# Supplementary Note: A Nanobody Interface on the Molybdopterin Synthase Sulfur Carrier Subunit

## The covered surface

The binder covered a face of the target made from two unlike parts. One was a patch of strand residues, mostly hydrophobic but with acidic side chains at its edge. The other was the C-terminal tail, a run of prolines, a phenylalanine, a serine and two final glycines, which offered little side chain and much exposed backbone. The target was the molybdopterin synthase sulfur carrier subunit from Bacteroidota, a small protein whose Gly-Gly end carries sulfur for molybdenum cofactor synthesis.

Target sequence: MKTQKLKILFFGMTAEASGCRELQTDCLPTTGDLQKTLLEKFPLLKTQNFTLAVNEQVVNHGLHPLEAGDEIALLPPFSGG

The binder was a nanobody of 119 residues, numbered sequentially along the chain shown.

Starting nanobody sequence: QVQLVESGGGLVQAGGSLRLSCAASGSIASFEGKGWYRQAPGKQRELVATIILGRYRVYADSVKGRFTISRDNAKNTVYLQMNSLKPEDTAVYYCRHALGLSPDSPHYWGQGTQVTVSS

Co-folded model of the target and the binder:
């Protein structure tokens, strides 16, 4: 169901590792659950550094709650300066 | 060459607000990272907030919920709204624009604007 899905966007090397730029998947409770599922589905992501953003806000941990309809981006690593 | 000029700093009492602006001029490019860093006396420069790829916002944990980064592309300006200011926010605030997200990407700094928060 559309209301039970997450929209996943892949940027940079994460798009190369997954072979796609966009994916819809079933909603999961947290960013940690989602990351585990994505690593199982796309094993090449296991060797890559990436950061998650939920609805355009970068998150730093696996306990961020997710809701159906959320947009999650896998962003390449970026320099803090 | 790009020049970045910060403004909006000053002296403010704890609990107060300031809005910093960073105006870009010169050879304007499509920057993938635009944001704010700060450096307190005797400390290393640290990230405060940045917008990456024009839409994804990153905040230091110490400022989440109090600071908001935004932009006005028509004015080539990035803003930092600072609310609920604390004495520990006292620092020189620097604007940074980077052409890419990698450490090797060219990037530019402003000259800094002082923010002082008194108790």
């Amino acid at each position: 169901m559309k209301t039970q899905k997450l929209k996943i966007l892949f940027f940079g090397m994460t798009a190369e590792a997954s072979g796609c730029r966009e994916l819809q998947t079933d909603c999961l409770p947290t960013t940690g659950d989602l990351q585990k599922t994505l690593l199982e589905k796309f094993p090449l992501l296991k060797t890559q550094n990436f950061t998650l953003a939920v609805n355009e806000q970068v998150v730093n941990h696996g306990l961020h709650p997710l809701e159906a309809g959320d947009e999650i981006a896998l962003l390449p690593p970026f320099s803090g300066g | 060459q790009v020049q970045l000029v910060e403004s909006g700093g000053g002296l403010v009492q704890a609990g107060g607000s300031l809005r910093l602006s960073c105006a870009a001029s010169g050879s304007i490019a499509s920057f993938e990272g635009k944001g704010w860093y700060r450096q307190a006396p005797g400390k290393q420069r640290e990230l405060v907030a940045t917008i990456i790829l024009g839409r994804y916002r990153v905040y230091a944990d110490s400022v989440k919920g109090r600071f908001t980064i935004s932009r006005d592309n028509a004015k080539n300006t990035v803003y930092l709204q600072m609310n609920s200011l604390k004495p520990e926010d006292t620092a020189v605030y620097y604007c940074r624009h980077a052409l890419g997200l990698s450490p090797d990407s060219p990037h530019y700094w402003g000259q800094g604007t002082q923010v002082t928060v008194s108790s």

Structures and outcomes alike were computed: a structure prediction model's interface score, not a laboratory assay, decided every comparison below.

In the starting model, CDR2 of the nanobody did most of the work. Its Tyr56 lay against target Phe11, Ala53, Glu56, Ala73 and Leu75, with Leu53 beside it on Phe11. Its Arg55 formed a salt bridge with target Glu56 and Glu71, while the backbone of Arg57 paired with that of target Glu56 and Val58. Ile52 and Val58 packed on target Phe78, and Val58 also touched target Val58. In CDR3, Leu101 packed on Phe78 and paired through its backbone with Ser79, on which Pro103 also rested. Framework Tyr37 reached the tail glycines. This design was the first reference.

## CDR2 and the base of CDR3

The first mutant combined R57K + R96I + P103Q. It ranked far worse, and the reference was kept. Arg57 had paired with the target strand through its backbone, Pro103 had packed on Ser79, and Arg96 had lightly touched Ser79 and Gly81. The model no longer placed the mutant reliably, so no new contacts could be read. Exchanging Arg96 for isoleucine removed a positive charge, and P103Q put a polar group where a nonpolar one had packed; either may have contributed, but the changes were not separated.

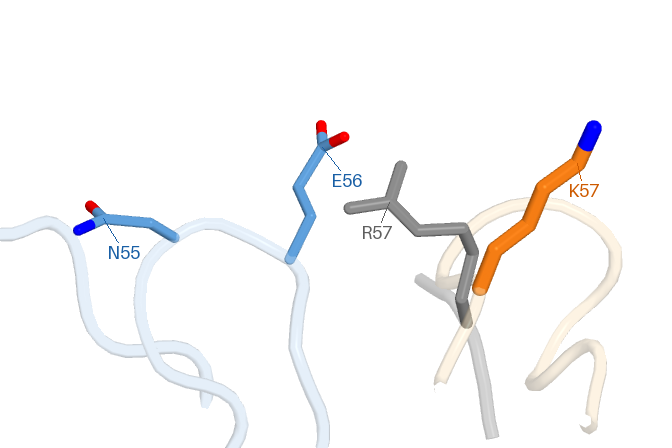
Close-up of R57K, with the old side chain gray, the new one orange, and target residues Asn55 and Glu56 blue. Throughout, dashed lines are the polar contacts of just the one model drawn; some don't hold up in repeat predictions, and the text doesn't count them.

The next mutant carried L53F + Y56E + R96F. It was predicted to bind far more weakly than the unchanged reference, which stayed in place. Leu53 had covered target Phe11, and Tyr56 had spanned the hydrophobic patch and Glu56. Again the predicted placement was too uncertain to interpret. A likely contributor was Y56E, which would bring a negative charge toward a largely nonpolar patch that already contained an acidic residue. The shares of L53F and R96F remained unknown.

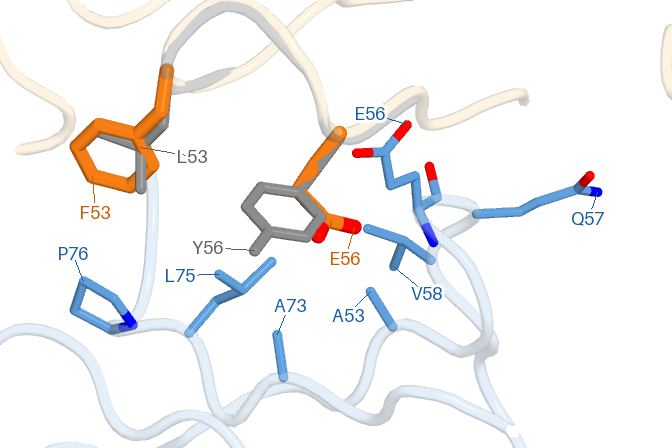
Close-up of Y56E and L53F, laid onto the earlier design's pose, with target residues including Ala53, Glu56, Ala73 and Leu75.

Three CDR2 positions changed together in I52R + R55H + Y56V. This mutant was predicted to be strongly destabilizing to the complex, and the starting design remained the reference. Before the changes, Ile52 had packed on target Phe78, Arg55 had bridged Glu56 and Glu71, and Tyr56 had filled the central patch. No dependable arrangement replaced them. Valine is nonpolar but much smaller than tyrosine, so lost coverage at position 56 was one plausible cause among three.

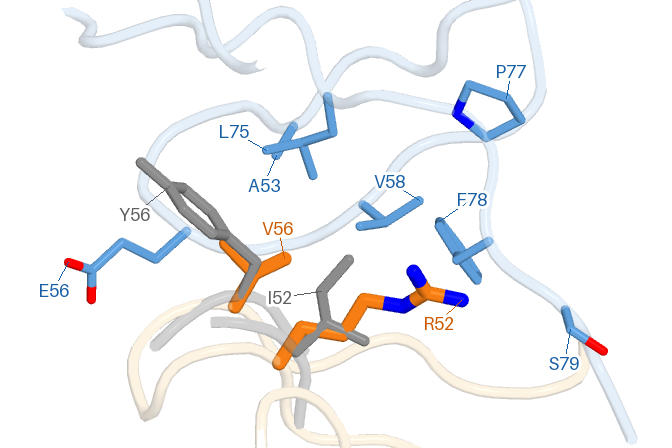
Close-up of Y56V and I52R, laid onto the earlier design's pose, with target residues including Ala53, Glu56, Leu75 and Phe78.

## The paired strand of CDR2

A single change, V58A, came next. The mutant ranked better and became the new reference. Despite its smaller side chain, Ala58 still packed on target Val58 and Phe78. Around it, the side chain of Thr50 gained a hydrogen bond to the backbone of Gly80 and packed there, while the bond from Tyr37 moved from the backbone of Gly80 to that of Ser79. Tyr37 lost its packing on Gly81, and Pro103 its packing on Ser79. The inference is that a small nonpolar residue sufficed here and suited the neighboring contacts better.

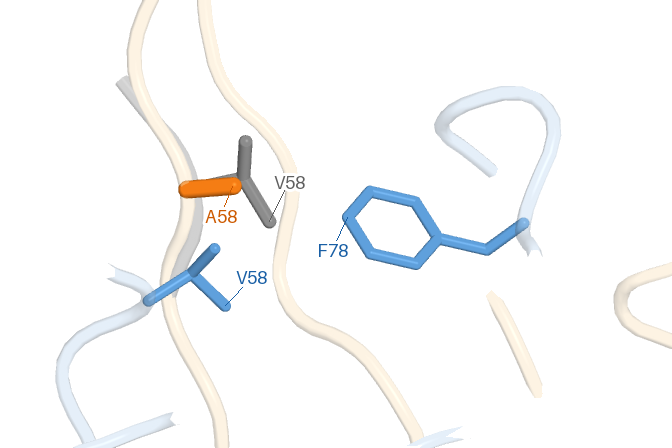
Close-up of V58A, with target residues Val58 and Phe78.

On this Ala58 reference, R57N was tested alone. Its predicted effect was negative, and the reference did not change. Asn57 kept the backbone pairing with target Glu56 and Val58, so that pairing could not account for the drop. Thr50 lost its hydrogen bond and packing at Gly80, and Tyr37 lost its bond to Ser79 while regaining packing on Gly81. Removing a positive charge near acidic Glu56 may also have mattered, although the side chain of Arg57 had shown no direct contact of its own.

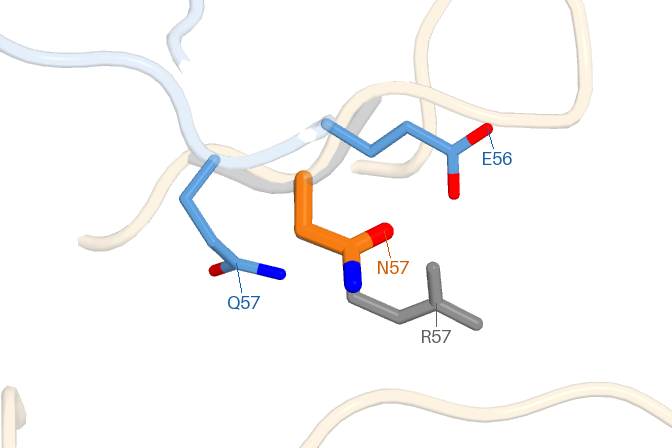
Close-up of R57N, with target residues Glu56 and Gln57.

## CDR1, its neighbors and the glycine tail

G35L altered one residue near the end of CDR1. It ranked far worse, leaving the Ala58 design as the reference. Gly35 had made only slight contact with target Gly80, yet the mutant had no trustworthy predicted placement. Since this was the only change, the loss belonged to it. Leucine is far bulkier than glycine, and the probable reason was a lack of room for that bulk.

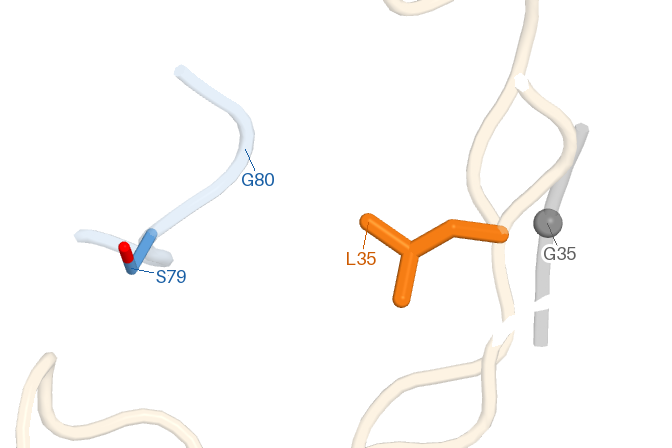
Close-up of G35L, with target residues Ser79 and Gly80.

R55K + A98D + S102H joined one CDR2 change to two in CDR3. The mutant was predicted to bind more tightly to nothing new and more weakly overall, so the reference held. Lys55 still packed on target Glu56, but the salt bridges to Glu56 and Glu71 disappeared. Asp98 no longer packed on Gly81 as Ala98 had, and His102 lost a faint contact with Ser79. Thr50 and Arg96 also gave up their hydrogen bonds to the tail backbone. The lost salt bridges offered one reasonable explanation, but the three changes could not be ranked against each other.

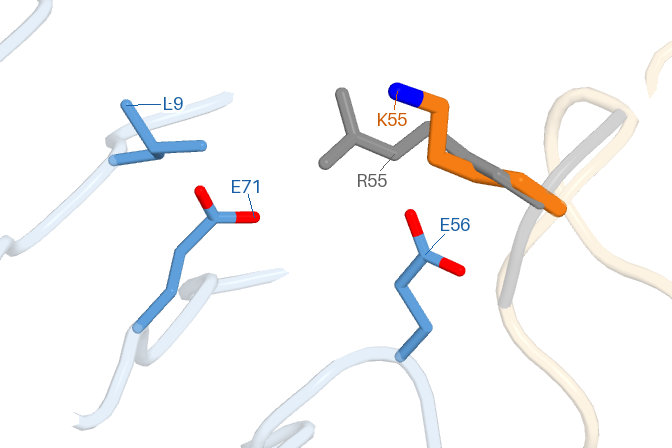
Close-up of R55K, with target residues Leu9, Glu56 and Glu71.

The mutant G33N + K34R + L53N followed. It ranked far worse, and the reference was retained. Here the model did show contacts: the side chain of Asn33 gained a hydrogen bond to the backbone of Phe78, Thr50 packed on Phe78, and Ile52 reached Leu75. Against these gains, Asn53 kept only a trace of Leu53's packing on target Phe11. Tyr37 and Thr50 lost hydrogen bonds to the tail, and Leu47 its packing on Gly80. Putting a polar side chain beside Phe11 was a likely cost, though not an isolated one.

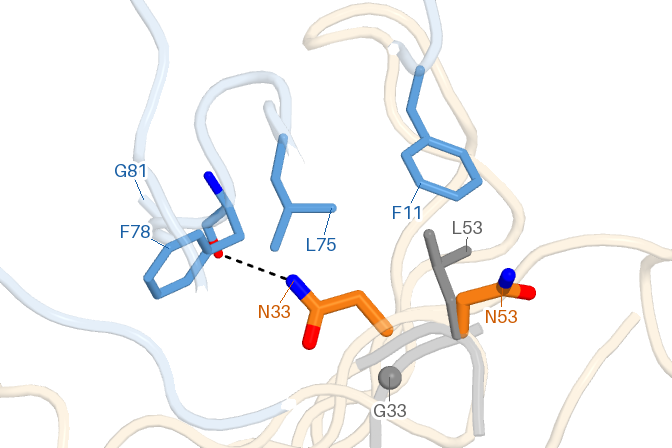
Close-up of L53N and G33N, with target residues Phe11, Leu75, Phe78 and Gly81.

G33D + T50L + R96I changed three positions facing the tail. The combination was predicted to destabilize the complex severely; the reference was not replaced. In that reference, Thr50 and Arg96 each used a side chain to hydrogen-bond the tail backbone, at Gly80 and Gly81 respectively, and Gly33 lay close to Gly81. The mutant had no well-defined predicted pose. Leucine and isoleucine cannot make such side-chain hydrogen bonds, which may explain part of the loss, but the effect of G33D was entangled with theirs.

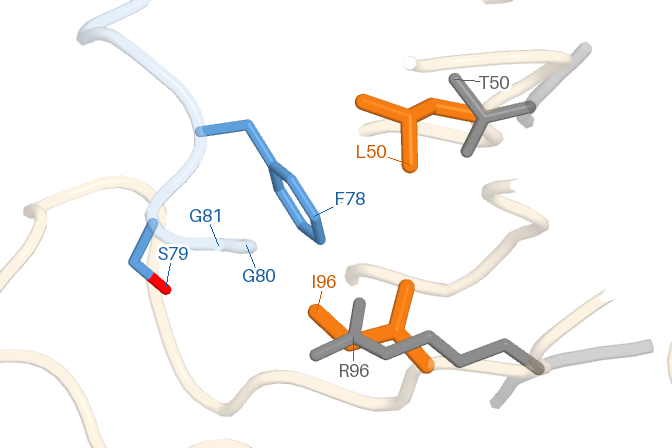
Close-up of R96I and T50L, with target residues Phe78, Ser79, Gly80 and Gly81.

In K34R + L53N + Y56A, two of the changes fell on the hydrophobic patch. This mutant also ranked far worse, and the Ala58 design continued as the reference. Leu53 had packed on target Phe11, and Tyr56 on Phe11, Ala53, Glu56, Ala73 and Leu75. The interface could not be modelled with confidence after the changes. Alanine offers much less surface than tyrosine, and asparagine is more polar than leucine, so weaker coverage of the patch was the likely theme.

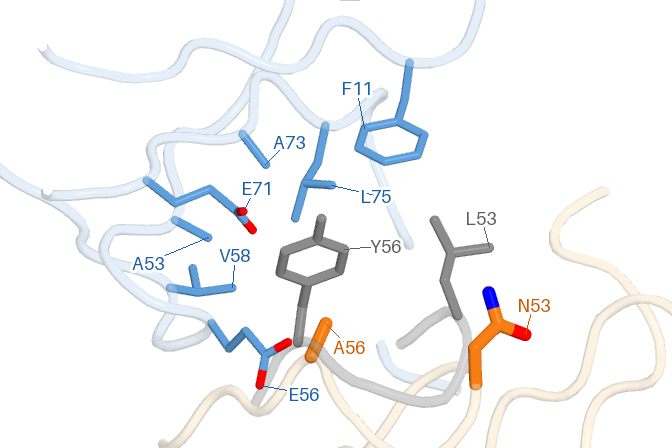
Close-up of Y56A and L53N, laid onto the earlier design's pose, with target residues including Phe11, Ala53, Glu56, Ala73 and Leu75.

T50Q + Y56M + P103W was tried next. The predicted effect was strongly negative, with no change of reference. Thr50 had bonded to and packed on Gly80, Tyr56 had covered the patch, and Pro103 had lightly touched Ser79. The mutant's position on the target was left unresolved. Methionine is large and nonpolar but not aromatic, so the loss of the ring at position 56 may have contributed; the test could not separate it from T50Q or P103W.

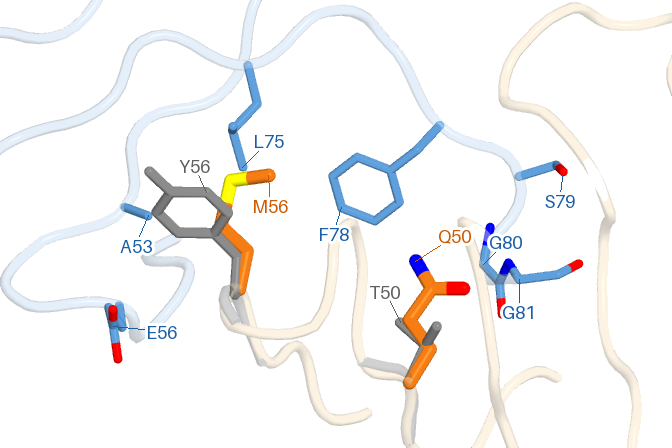
Close-up of Y56M and T50Q, laid onto the earlier design's pose, with target residues including Ala53, Glu56, Leu75 and Gly80.

G33S was tested by itself. It ranked about the same, and the reference was left as it was. Ser33 lost the glycine's slight contact with target Gly81. Thr50 lost its bond and packing at Gly80, and Arg96 its bond to the backbone of Gly81. Those losses would suggest a weaker interface, yet the ranking barely moved, and the contacts did not explain why. The small serine was evidently tolerated by the model.

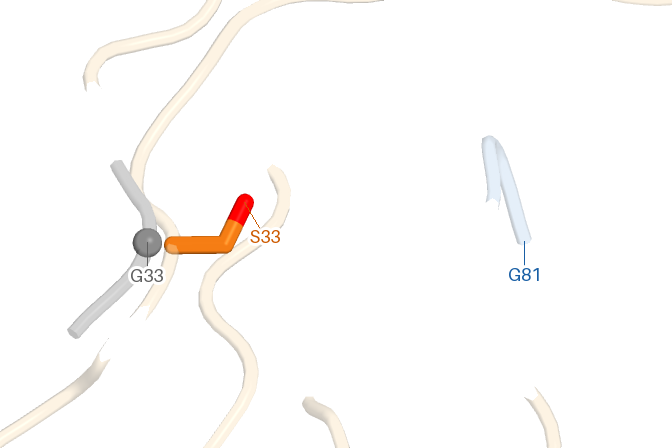
Close-up of G33S, with target residue Gly81.

## Positions 56 and 103 across the two surfaces

Y56F removed only a hydroxyl group. The mutant was predicted to bind more tightly and became the new reference, now carrying Ala58 and Phe56. Phe56 packed on the same five target residues as Tyr56: Phe11, Ala53, Glu56, Ala73 and Leu75. Pro103 regained packing on Ser79, while Thr50 lost its hydrogen bond to Gly80. The likely reason was that a fully nonpolar ring suited this mainly hydrophobic patch better than one bearing a polar group.

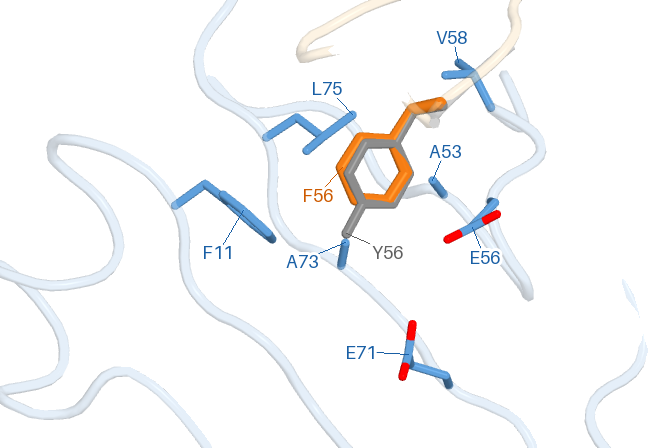
Close-up of Y56F, with target residues including Phe11, Ala53, Glu56, Ala73 and Leu75.

G33A + I52L + P103Y spread its changes over all three CDRs. It ranked better still and was carried forward as the reference. Ala33 made no lasting contact, as before, and Leu52 kept the packing on target Phe78. Tyr103 packed on Ser79, Gly80 and Gly81, where Pro103 had reached only Ser79. Leu47 and Thr50 gained packing on Phe78, and Leu101 on Pro76, while Ala58 lost its contact with Phe78. Broader aromatic coverage of the tail was a plausible source of the gain, but the three changes arrived together.

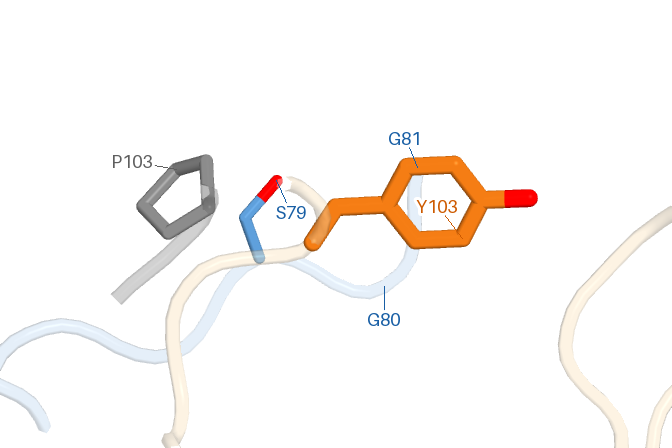
Close-up of P103Y, with target residues Ser79, Gly80 and Gly81.

Y103F then tested the new tyrosine without its hydroxyl. The predicted effect was neutral, and Tyr103 stayed in the reference. Phe103 packed on the same Ser79, Gly80 and Gly81. The hydroxyl therefore appeared to add little, and the ring seemed to supply most of what this position gave.

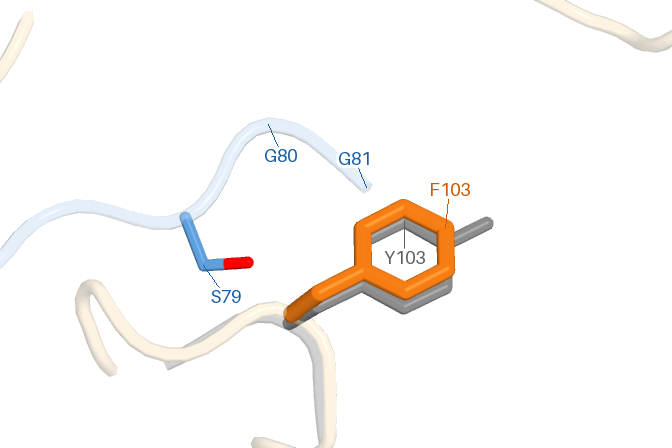
Close-up of Y103F, with target residues Ser79, Gly80 and Gly81.

Y103W put a larger aromatic side chain at the same place. It too ranked about level with the reference, which was not replaced. Trp103 packed on Gly80 and Gly81 but no longer on Ser79, and Leu47 lost its packing on Gly80. The extra size brought no predicted advantage, perhaps because the ring's contacts with the glycines were already made by tyrosine.

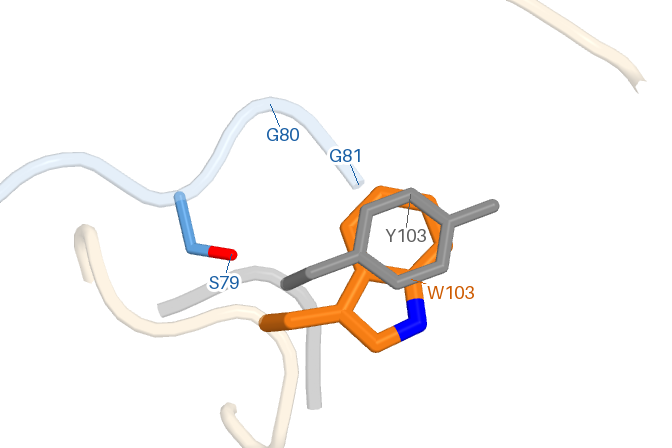
Close-up of Y103W, with target residues Ser79, Gly80 and Gly81.

L52V + F56S + R57I returned to CDR2. This mutant ranked far worse, so the reference remained. Leu52 had packed on target Phe78, Phe56 on the central patch, and Arg57 had paired through its backbone with Glu56 and Val58. The model could not settle on a binding arrangement. Serine is small and polar, making the loss of the aromatic ring at position 56 a likely contributor, with the other two shares unresolved.

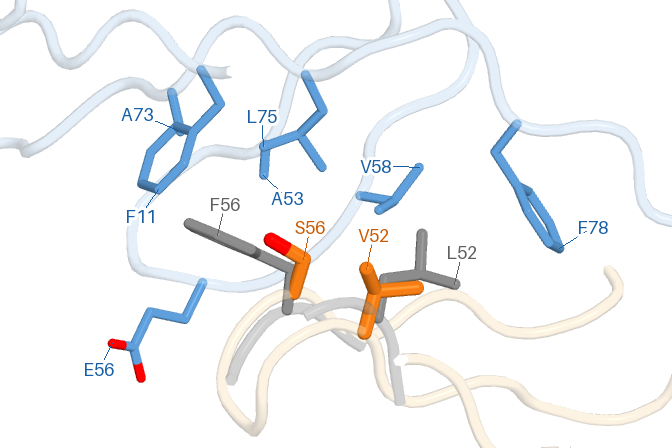
Close-up of F56S and L52V, laid onto the earlier design's pose, with target residues including Phe11, Ala53, Ala73, Leu75 and Phe78.

S30D + F56Y + Y103S combined changes in all three CDRs. It was predicted to bind more weakly, and the reference stood. Asp30, like Ser30, made no firm contact. Tyr56 packed on the same five target residues as Phe56. Ser103 replaced the packing on Ser79, Gly80 and Gly81 with a hydrogen bond from its own backbone to Ser79, and Leu47 lost its packing on Gly80. Loss of the aromatic ring at position 103 was a reasonable inference for part of the decline, although restoring the hydroxyl at position 56 may have added to it.

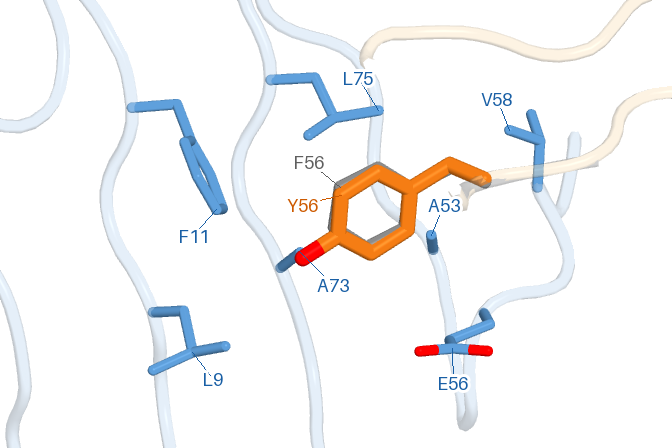
Close-up of F56Y, with target residues including Phe11, Ala53, Glu56, Ala73 and Leu75.

## The assembled interface

The best design overall was the one carrying G33A + I52L + Y56F + V58A + P103Y. It ranked far better than the starting nanobody, and its interface was predicted with confidence.

Final nanobody sequence: QVQLVESGGGLVQAGGSLRLSCAASGSIASFEAKGWYRQAPGKQRELVATILLGRFRAYADSVKGRFTISRDNAKNTVYLQMNSLKPEDTAVYYCRHALGLSYDSPHYWGQGTQVTVSS

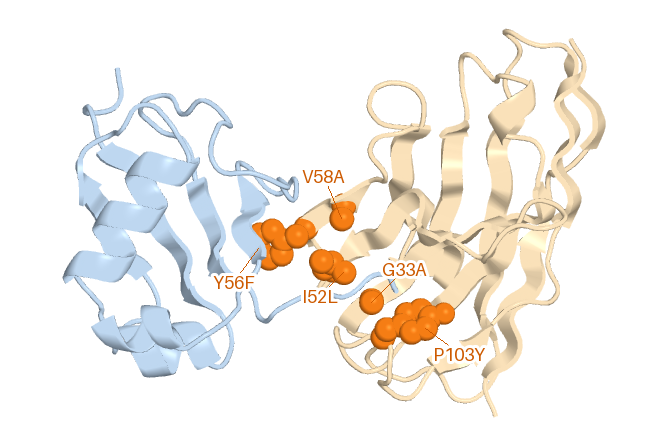
The whole final complex, with the target pale blue, the binder pale orange, and the side chains that differ from the start shown as orange spheres.

## What this target wants from a binder

The predictions favored an aromatic, nonpolar side chain at binder position 56, over target Phe11, Ala53, Ala73 and Leu75. Phenylalanine outranked tyrosine in the direct test, and every mutant with a smaller, charged or non-aromatic residue there ranked far worse, always alongside other changes. Leu53 belonged to the same patch and was best left alone: phenylalanine and asparagine appeared there only in mutants that fared badly.

At the patch's acidic edge, the predictions favored keeping Arg55, whose salt bridges to target Glu56 and Glu71 were absent from the lysine mutant, though neither substitution there was tested alone. Arg57 was also worth keeping, since asparagine alone ranked worse even with the backbone pairing intact. At position 58, small alanine outranked valine.

The tail called for a different approach. Leucine at position 52 suited Phe78 within a successful combination, whereas arginine and valine appeared only in failed ones. An aromatic residue at position 103 could cover Ser79 and the glycines, with tyrosine, phenylalanine and tryptophan nearly equal in the final setting. Tryptophan had also appeared in an earlier failed combination, so the ring alone was no guarantee.

Near the glycines, bulk was the main thing to avoid at position 35, where leucine alone was severely unfavorable. Position 33 tolerated serine, and alanine was part of a successful combination; asparagine and aspartate occurred only in poor ones. Replacing Thr50 or Arg96 with residues tested here was not supported either, but those changes were never isolated, so that advice remains tentative.